Researcher: The target is translation initiation factor 5A from the TACK group: MSKPVDLGSVKEGSYIIIDDEPCRVVNREHFKPGKHGAAKIRLVAISIFTGSKKSIVAGVDSRVEVPMIDKRSGQIISTTQASVQVMDLQTFVVFETPTPPESEVGGPLSPGAEVEYWSVMGRNKIMRIKGGT

The starting design is a 94-residue minibinder: DDAIIRLLKQIIKQLGRGAKPETFEVLLKRLYKLARRRGEGEIVDKFVKTFERIREKGRFKKINVDSIMKRLDKRNSDNPVEAFEEVIEEFIEQ

Predicted starting complex, target first:
Amino acid sequence: MSKPVDLGSVKEGSYIIIDDEPCRVVNREHFKPGKHGAAKIRLVAISIFTGSKKSIVAGVDSRVEVPMIDKRSGQIISTTQASVQVMDLQTFVVFETPTPPESEVGGPLSPGAEVEYWSVMGRNKIMRIKGGT
Amino acid sequence: DDAIIRLLKQIIKQLGRGAKPETFEVLLKRLYKLARRRGEGEIVDKFVKTFERIREKGRFKKINVDSIMKRLDKRNSDNPVEAFEEVIEEFIEQ
């Protein structure tokens, strides 16, 4: 589900766990507080699932965890007014999730549509509709 | 742990949950696609016709999902579509 790394090895555009939330790093700065301080990093990240901003300031050698992201193919099998059911195309396990905004996934979700979804730390998010090609 | 068996198990779960016809249309098309790749389209076509008849007659009212799953697990290793057809035939004969 996750692995420990040094904070200094976490780059912009990669992923980090902050307060048990998987996030994508959008900014980081190295700095050194005073002549005698150890090098530190100020890192800002955005939650994959909620979109909320998280930050951490710690030494470059601080241990943090990075999430394993499983990118999977699914197919919409059912829709309701507020949710959709997605069937994984390898395991055929089904999950239900709130209907994502059309702008986030590239259009309306209807039964039969194929999607890419991410599975991270036991949670699932539909990322995009896969093209009809 | 065959892909056709995994999909058949999901179809049975959806039947027990009373899923909408449009859900089954998606699932059965996927099943047919998988079976055609193996040259087993004829057996799956028989299954789809039988399934549609049962669904149309409203005979889902009391489906024992656990019993069906157990029977499918027993027959999983040799010919999964034939095993599923046998289980469905037992369901029809009630």

Where do they meet?

Modeller: Binder helices 1 and 2 lie against target strands and loops, covering the target's hydrophobic I77, M87, F92 and V94 and reaching P111 and E114. Every structure and outcome here comes from computation, and none from an assay.

Researcher: Binder K13, in helix 1, has no lasting target contact. Does K13Q improve binding?

Modeller: No, it's predicted to be roughly neutral. Glutamine makes no steady contact either, so the charge seems dispensable.

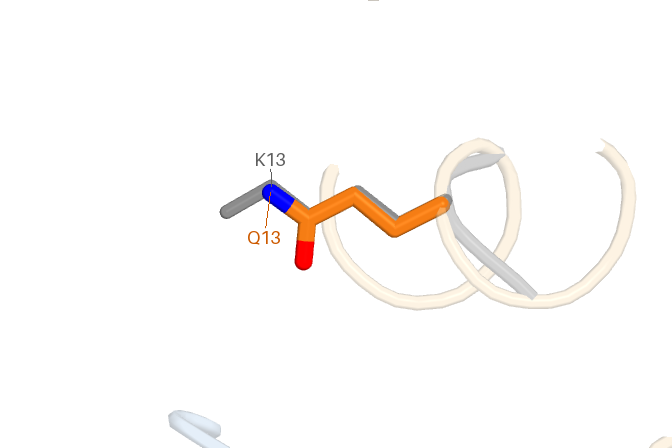
K13Q, with no target residue near enough to draw; close-ups show old side chains gray, new ones orange and target residues blue. Each close-up shows one of several predicted models, with close polar atoms joined by dashes; only those that persist from model to model count as bonds in the text.

Researcher: Binder L7, in helix 1, rests on target M87 and F92. Judge L7Y: does binding drop?

Modeller: Yes, predicted binding drops sharply, and no reliable pose emerges. A large ring with a hydroxyl probably fits this hydrophobic patch poorly.

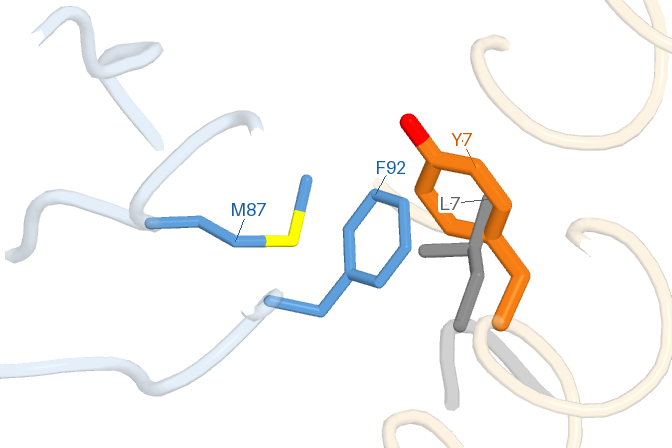
L7Y beside target M87 and F92.

Researcher: Binder Q14 in helix 1 touches target I77, and L34 in helix 2 touches target F92. Is binding lost with Q14L/L34V?

Modeller: Yes, modelled binding declines. L14 still meets I77 and binder R30 picks up target M87, but V34 only grazes F92. Valine may be too short, though neither mutation is isolated.

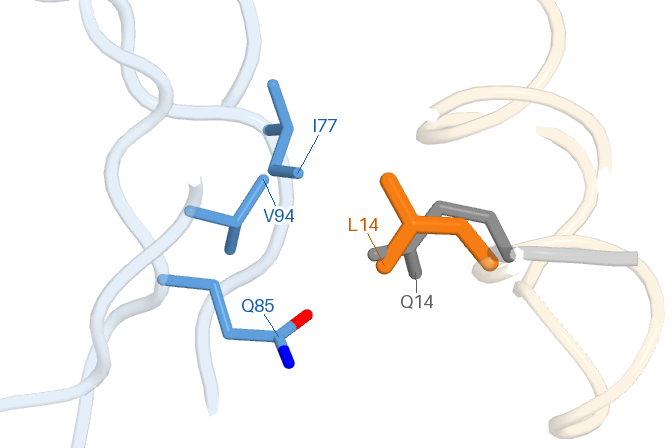
Q14L beside target I77, Q85 and V94.

Researcher: Does Q14K, at that same contact with target I77, improve binding?

Modeller: No, the prediction is much worse, with no dependable pose. A positive charge may be costly beside the target's I77 and V94.

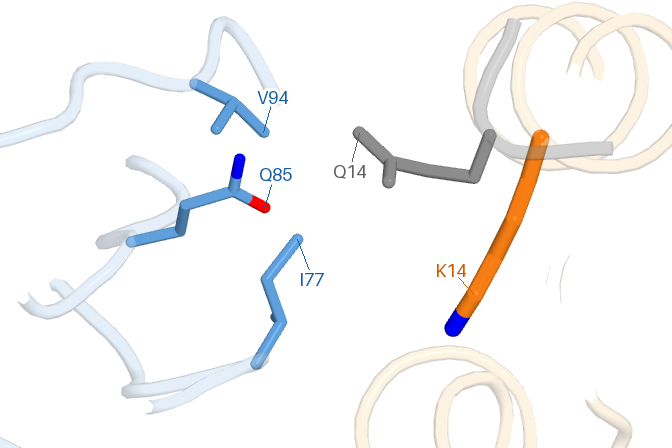
Q14K, laid onto the earlier design's pose, beside target I77, Q85 and V94.

Researcher: Back to the leucine against target M87 and F92. Does binding drop with L7F?

Modeller: Yes, it's predicted to drop, though less than with tyrosine. Phenylalanine keeps both contacts, which suggests that shape matters as well as hydrophobicity.

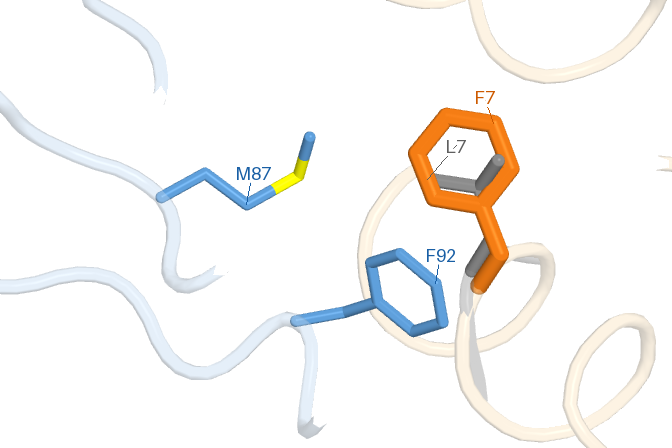
L7F beside target M87 and F92.

Researcher: Binder loop residue K20 brushes target T79. T23, in helix 2, lies against target I77 and hydrogen-bonds to its backbone. Is binding lost with K20Q/T23F?

Modeller: Yes, expected binding declines steeply, and the pose is uncertain. Phenylalanine lacks threonine's hydroxyl and needs more room, a plausible cause, but K20Q could contribute.

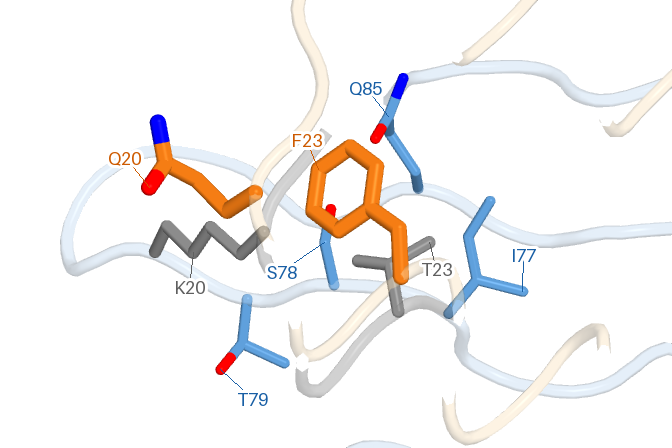
K20Q/T23F beside target I77, S78, T79 and Q85.

Researcher: Binder R6, in helix 1, hydrogen-bonds to the backbone of target Q90. Does R6K improve binding?

Modeller: No, it's computed to be about neutral. Lysine trades that bond for packing against target F92, which may compensate, and binder Q14 leaves target I77.

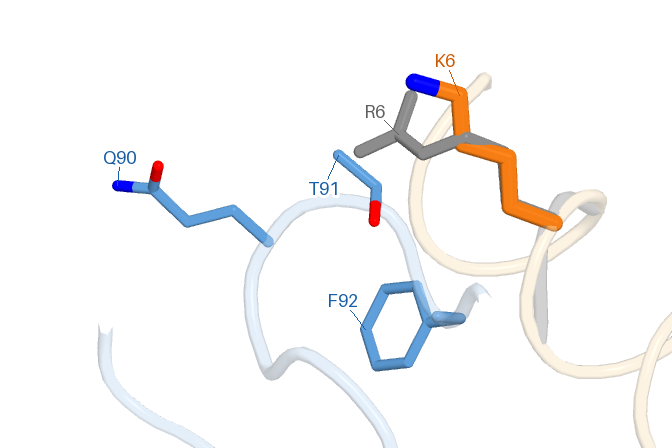
R6K beside target Q90, T91 and F92.

Researcher: Binder E40, in helix 3, has no steady target contact. Judge E40L: does binding drop?

Modeller: No, predicted binding climbs, and this mutant becomes the parent sequence. Leucine makes no lasting contact either, and binder Q14 loses its packing against target I77, so the contacts don't explain the gain.

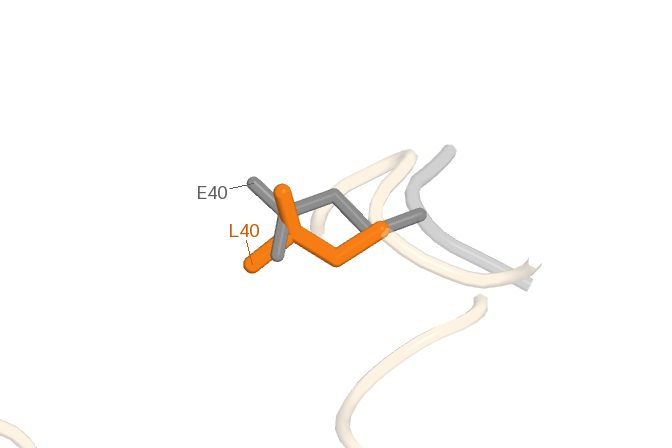
E40L, with no target residue near enough to draw.

Researcher: Binder Q10, in helix 1, hydrogen-bonds to the backbone of target F92 and leans on V94. Is binding lost with Q10R?

Modeller: Yes, it declines in the model. Arginine keeps both contacts, but binder R6 comes off target T91 and binder R30 off target F92. The longer, charged side chain may unsettle its surroundings.

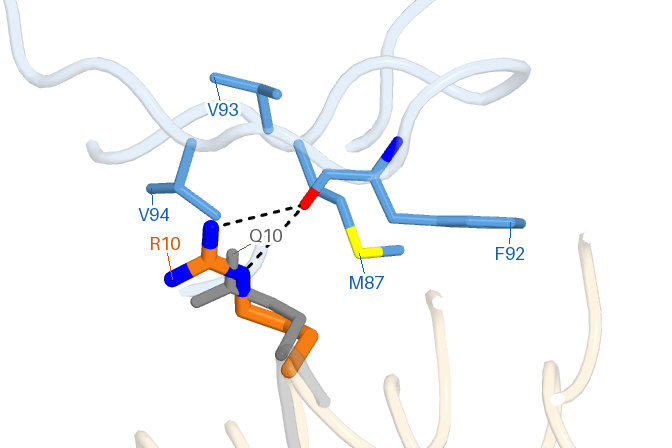
Q10R beside target M87, F92, V93 and V94.

Researcher: Binder Q14 now only skims target I77, Q85 and V94. Does Q14R improve binding?

Modeller: No, predicted binding is far worse, with no trustworthy pose. As with lysine, a long cation seems unwelcome beside this largely hydrophobic surface.

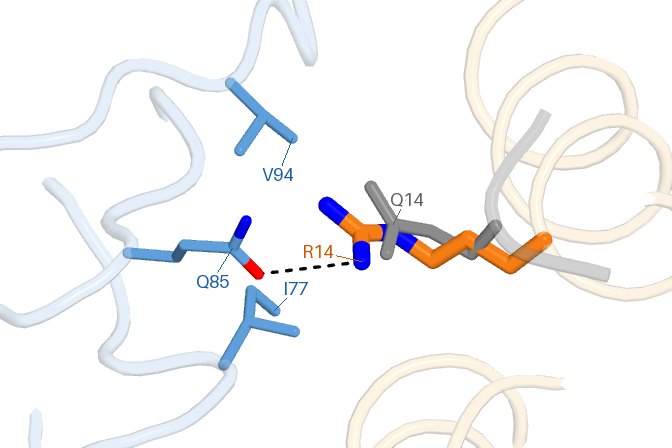
Q14R beside target I77, Q85 and V94.

Researcher: Judge L7A, again at the leucine on target M87 and F92: does binding drop?

Modeller: Yes, computed binding falls heavily. Alanine still touches both, but the pose shifts. Binder R6 and Q10 lose their backbone hydrogen bonds, and R6 leaves target T91. Binder Q10, T23 and F24 gain packing against target M87, P111 and I77, respectively. With smaller and larger residues both worse, leucine probably fills the space that holds the helix in position.

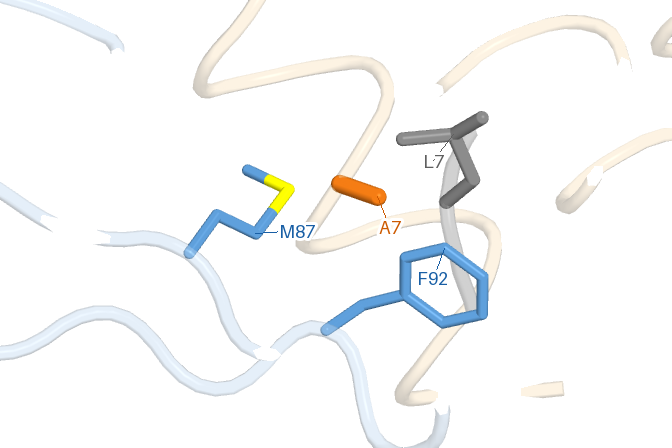
L7A beside target M87 and F92.

Researcher: Neither binder R17 in helix 1 nor E93 in helix 5 steadily touches the target. Is binding lost with R17L/E93N?

Modeller: No, the prediction is a gain, so both mutations join E40L in the parent sequence. Neither new residue makes a lasting contact, leaving the cause unexplained and the credit undivided.

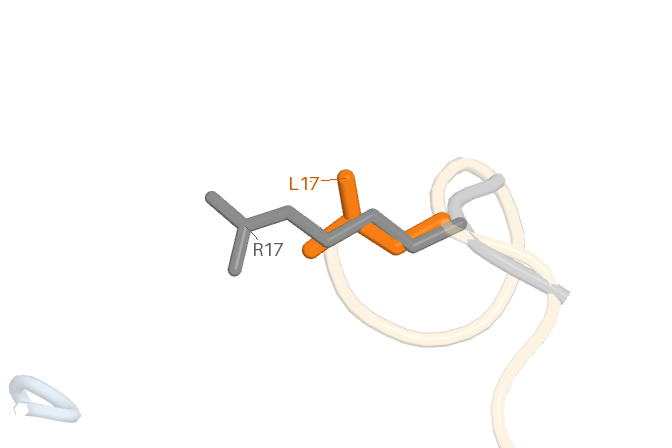
R17L, with no target residue near enough to draw.

Researcher: Binder A3, in helix 1, grazes target F92, while E42 in helix 3 has no steady contact. Does A3P/E42K improve binding?

Modeller: No, modelled binding is worse. Proline still grazes F92 and lysine finds no partner, so the contacts don't reveal which is responsible.

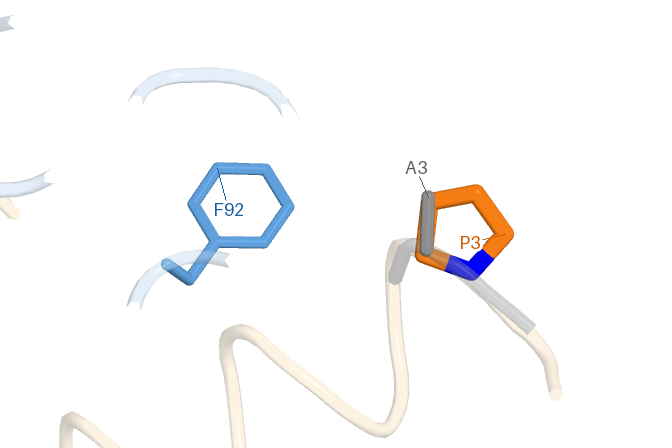
A3P beside target F92.

Researcher: Binder E22, in helix 2, rests on target P111, and S67 in helix 4 has no lasting contact. Does binding drop with E22Q/S67D?

Modeller: Yes, it's expected to drop. Q22 hardly reaches P111, D67 gains no contact, and binder K20 loses a hydrogen bond that the parent sequence makes to target T79's backbone. Those losses may matter, but this mutant can't separate the two mutations.

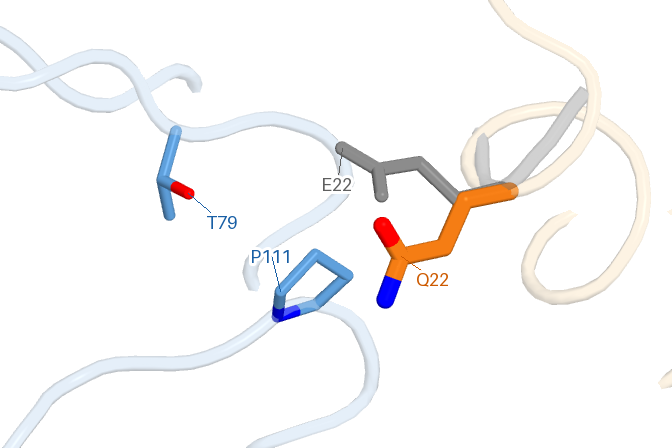
E22Q beside target T79 and P111.

Researcher: In the current parent sequence, binder Q10 still meets target V94 and the F92 backbone. Is binding lost with Q10R here?

Modeller: Yes, and this time the predicted decline is large. Arginine again keeps both contacts. Binder R6 gains packing against target F92, while K20 loses its bond to target T79. In both backgrounds contacts change elsewhere, hinting that arginine is awkward to accommodate.

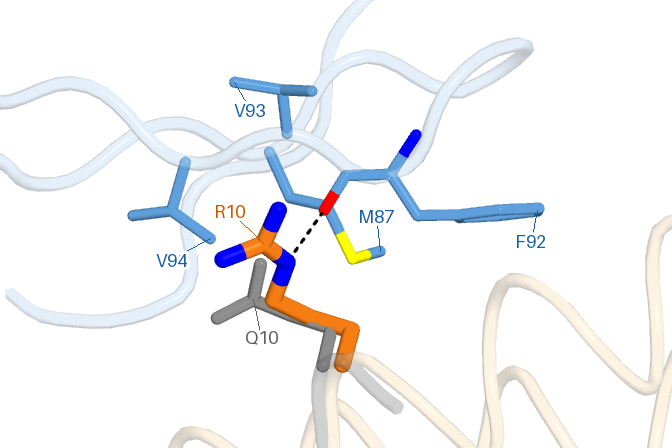
Q10R beside target M87, F92, V93 and V94.

Researcher: Does A3P alone, where alanine brushes target F92, improve binding?

Modeller: No, the prediction is much worse, so proline can do harm without E42K. The light contact is unchanged and explains nothing. Proline's rigid ring might alter the start of helix 1, which carries R6, L7 and Q10.

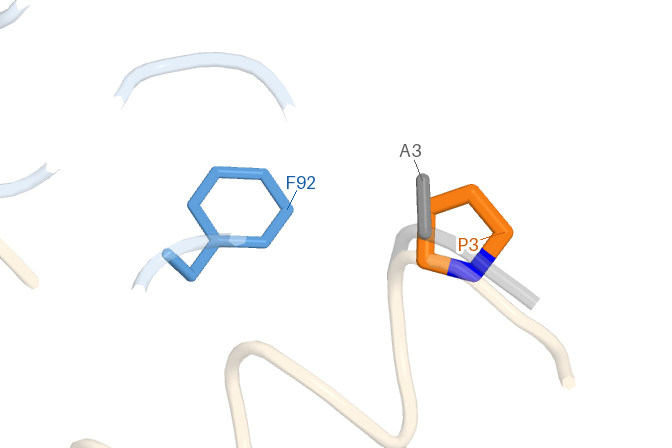
A3P beside target F92.

Researcher: Binder L17 has no steady target contact. Judge L17Q: does binding drop?

Modeller: Yes, computed binding drops. Glutamine makes no lasting contact either, so leucine's advantage may lie within the binder, perhaps in helix stability or packing.

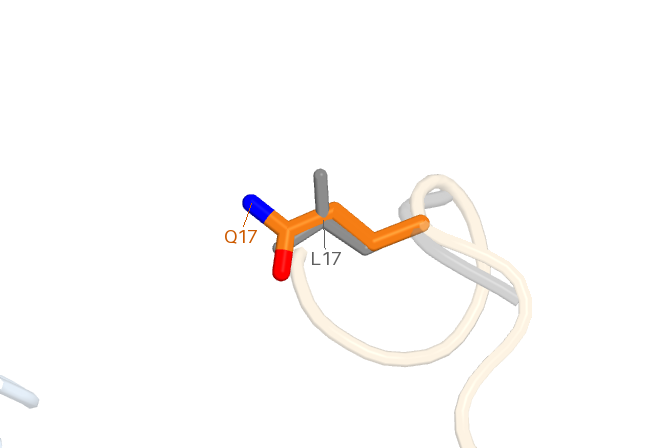
L17Q, with no target residue near enough to draw.

Researcher: Is binding lost with E22Q alone, at the contact with target P111?

Modeller: Yes, predicted binding declines. Glutamine stays against P111, yet binder K20 again loses its bond to target T79. Glutamate's charge may help position that lysine, although Q10R also breaks the bond with E22 intact.

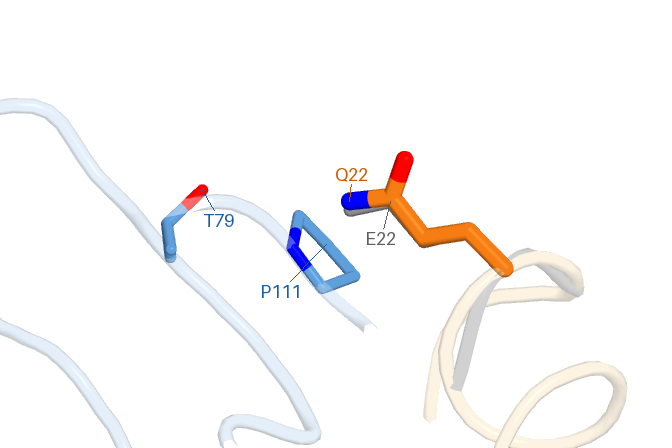
E22Q beside target T79 and P111.

Researcher: Which design comes out best overall?

Modeller: The one carrying R17L/E40L/E93N, predicted to bind better than the start, with a confidently modelled interface: DDAIIRLLKQIIKQLGLGAKPETFEVLLKRLYKLARRRGLGEIVDKFVKTFERIREKGRFKKINVDSIMKRLDKRNSDNPVEAFEEVIEEFINQ

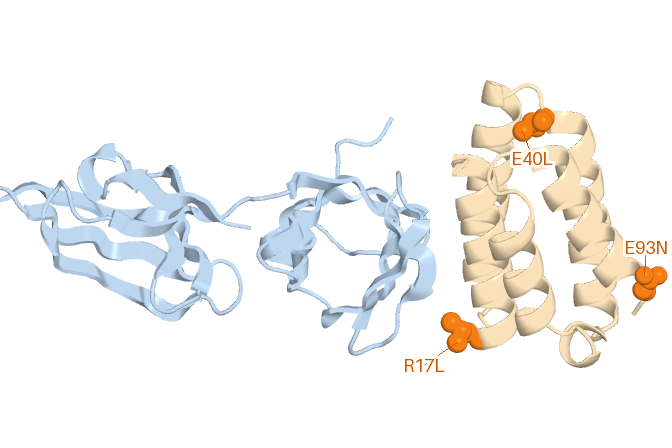
The final complex, with the target pale blue, the binder pale orange and side chains that differ from the start as orange spheres.

Researcher: What does this target want from a binder?

Modeller: The predictions favor leucine at binder position 7, against target M87 and F92, with L27 and L34 covering the same patch. They favor polar side chains that reach the target's backbone: binder Q10 to F92, T23 to I77, K20 to T79 and R6 to Q90, although lysine serves about as well at 6. Binder E22 and V26 cover target P111, and glutamate is preferred to glutamine at 22. Binder R30 hydrogen-bonds to target Q75 and forms a salt bridge with E114, though, like V26 and L27, it is never varied here.

The predicted gains come from positions without steady target contact, where leucine is favored at 40 and, over glutamine, at 17. The predictions argue against aromatic residues or alanine at 7, arginine at 10, lysine or arginine at 14 and proline at 3. Less certainly, because each comes paired with another mutation, they also discourage phenylalanine at 23 and valine at 34.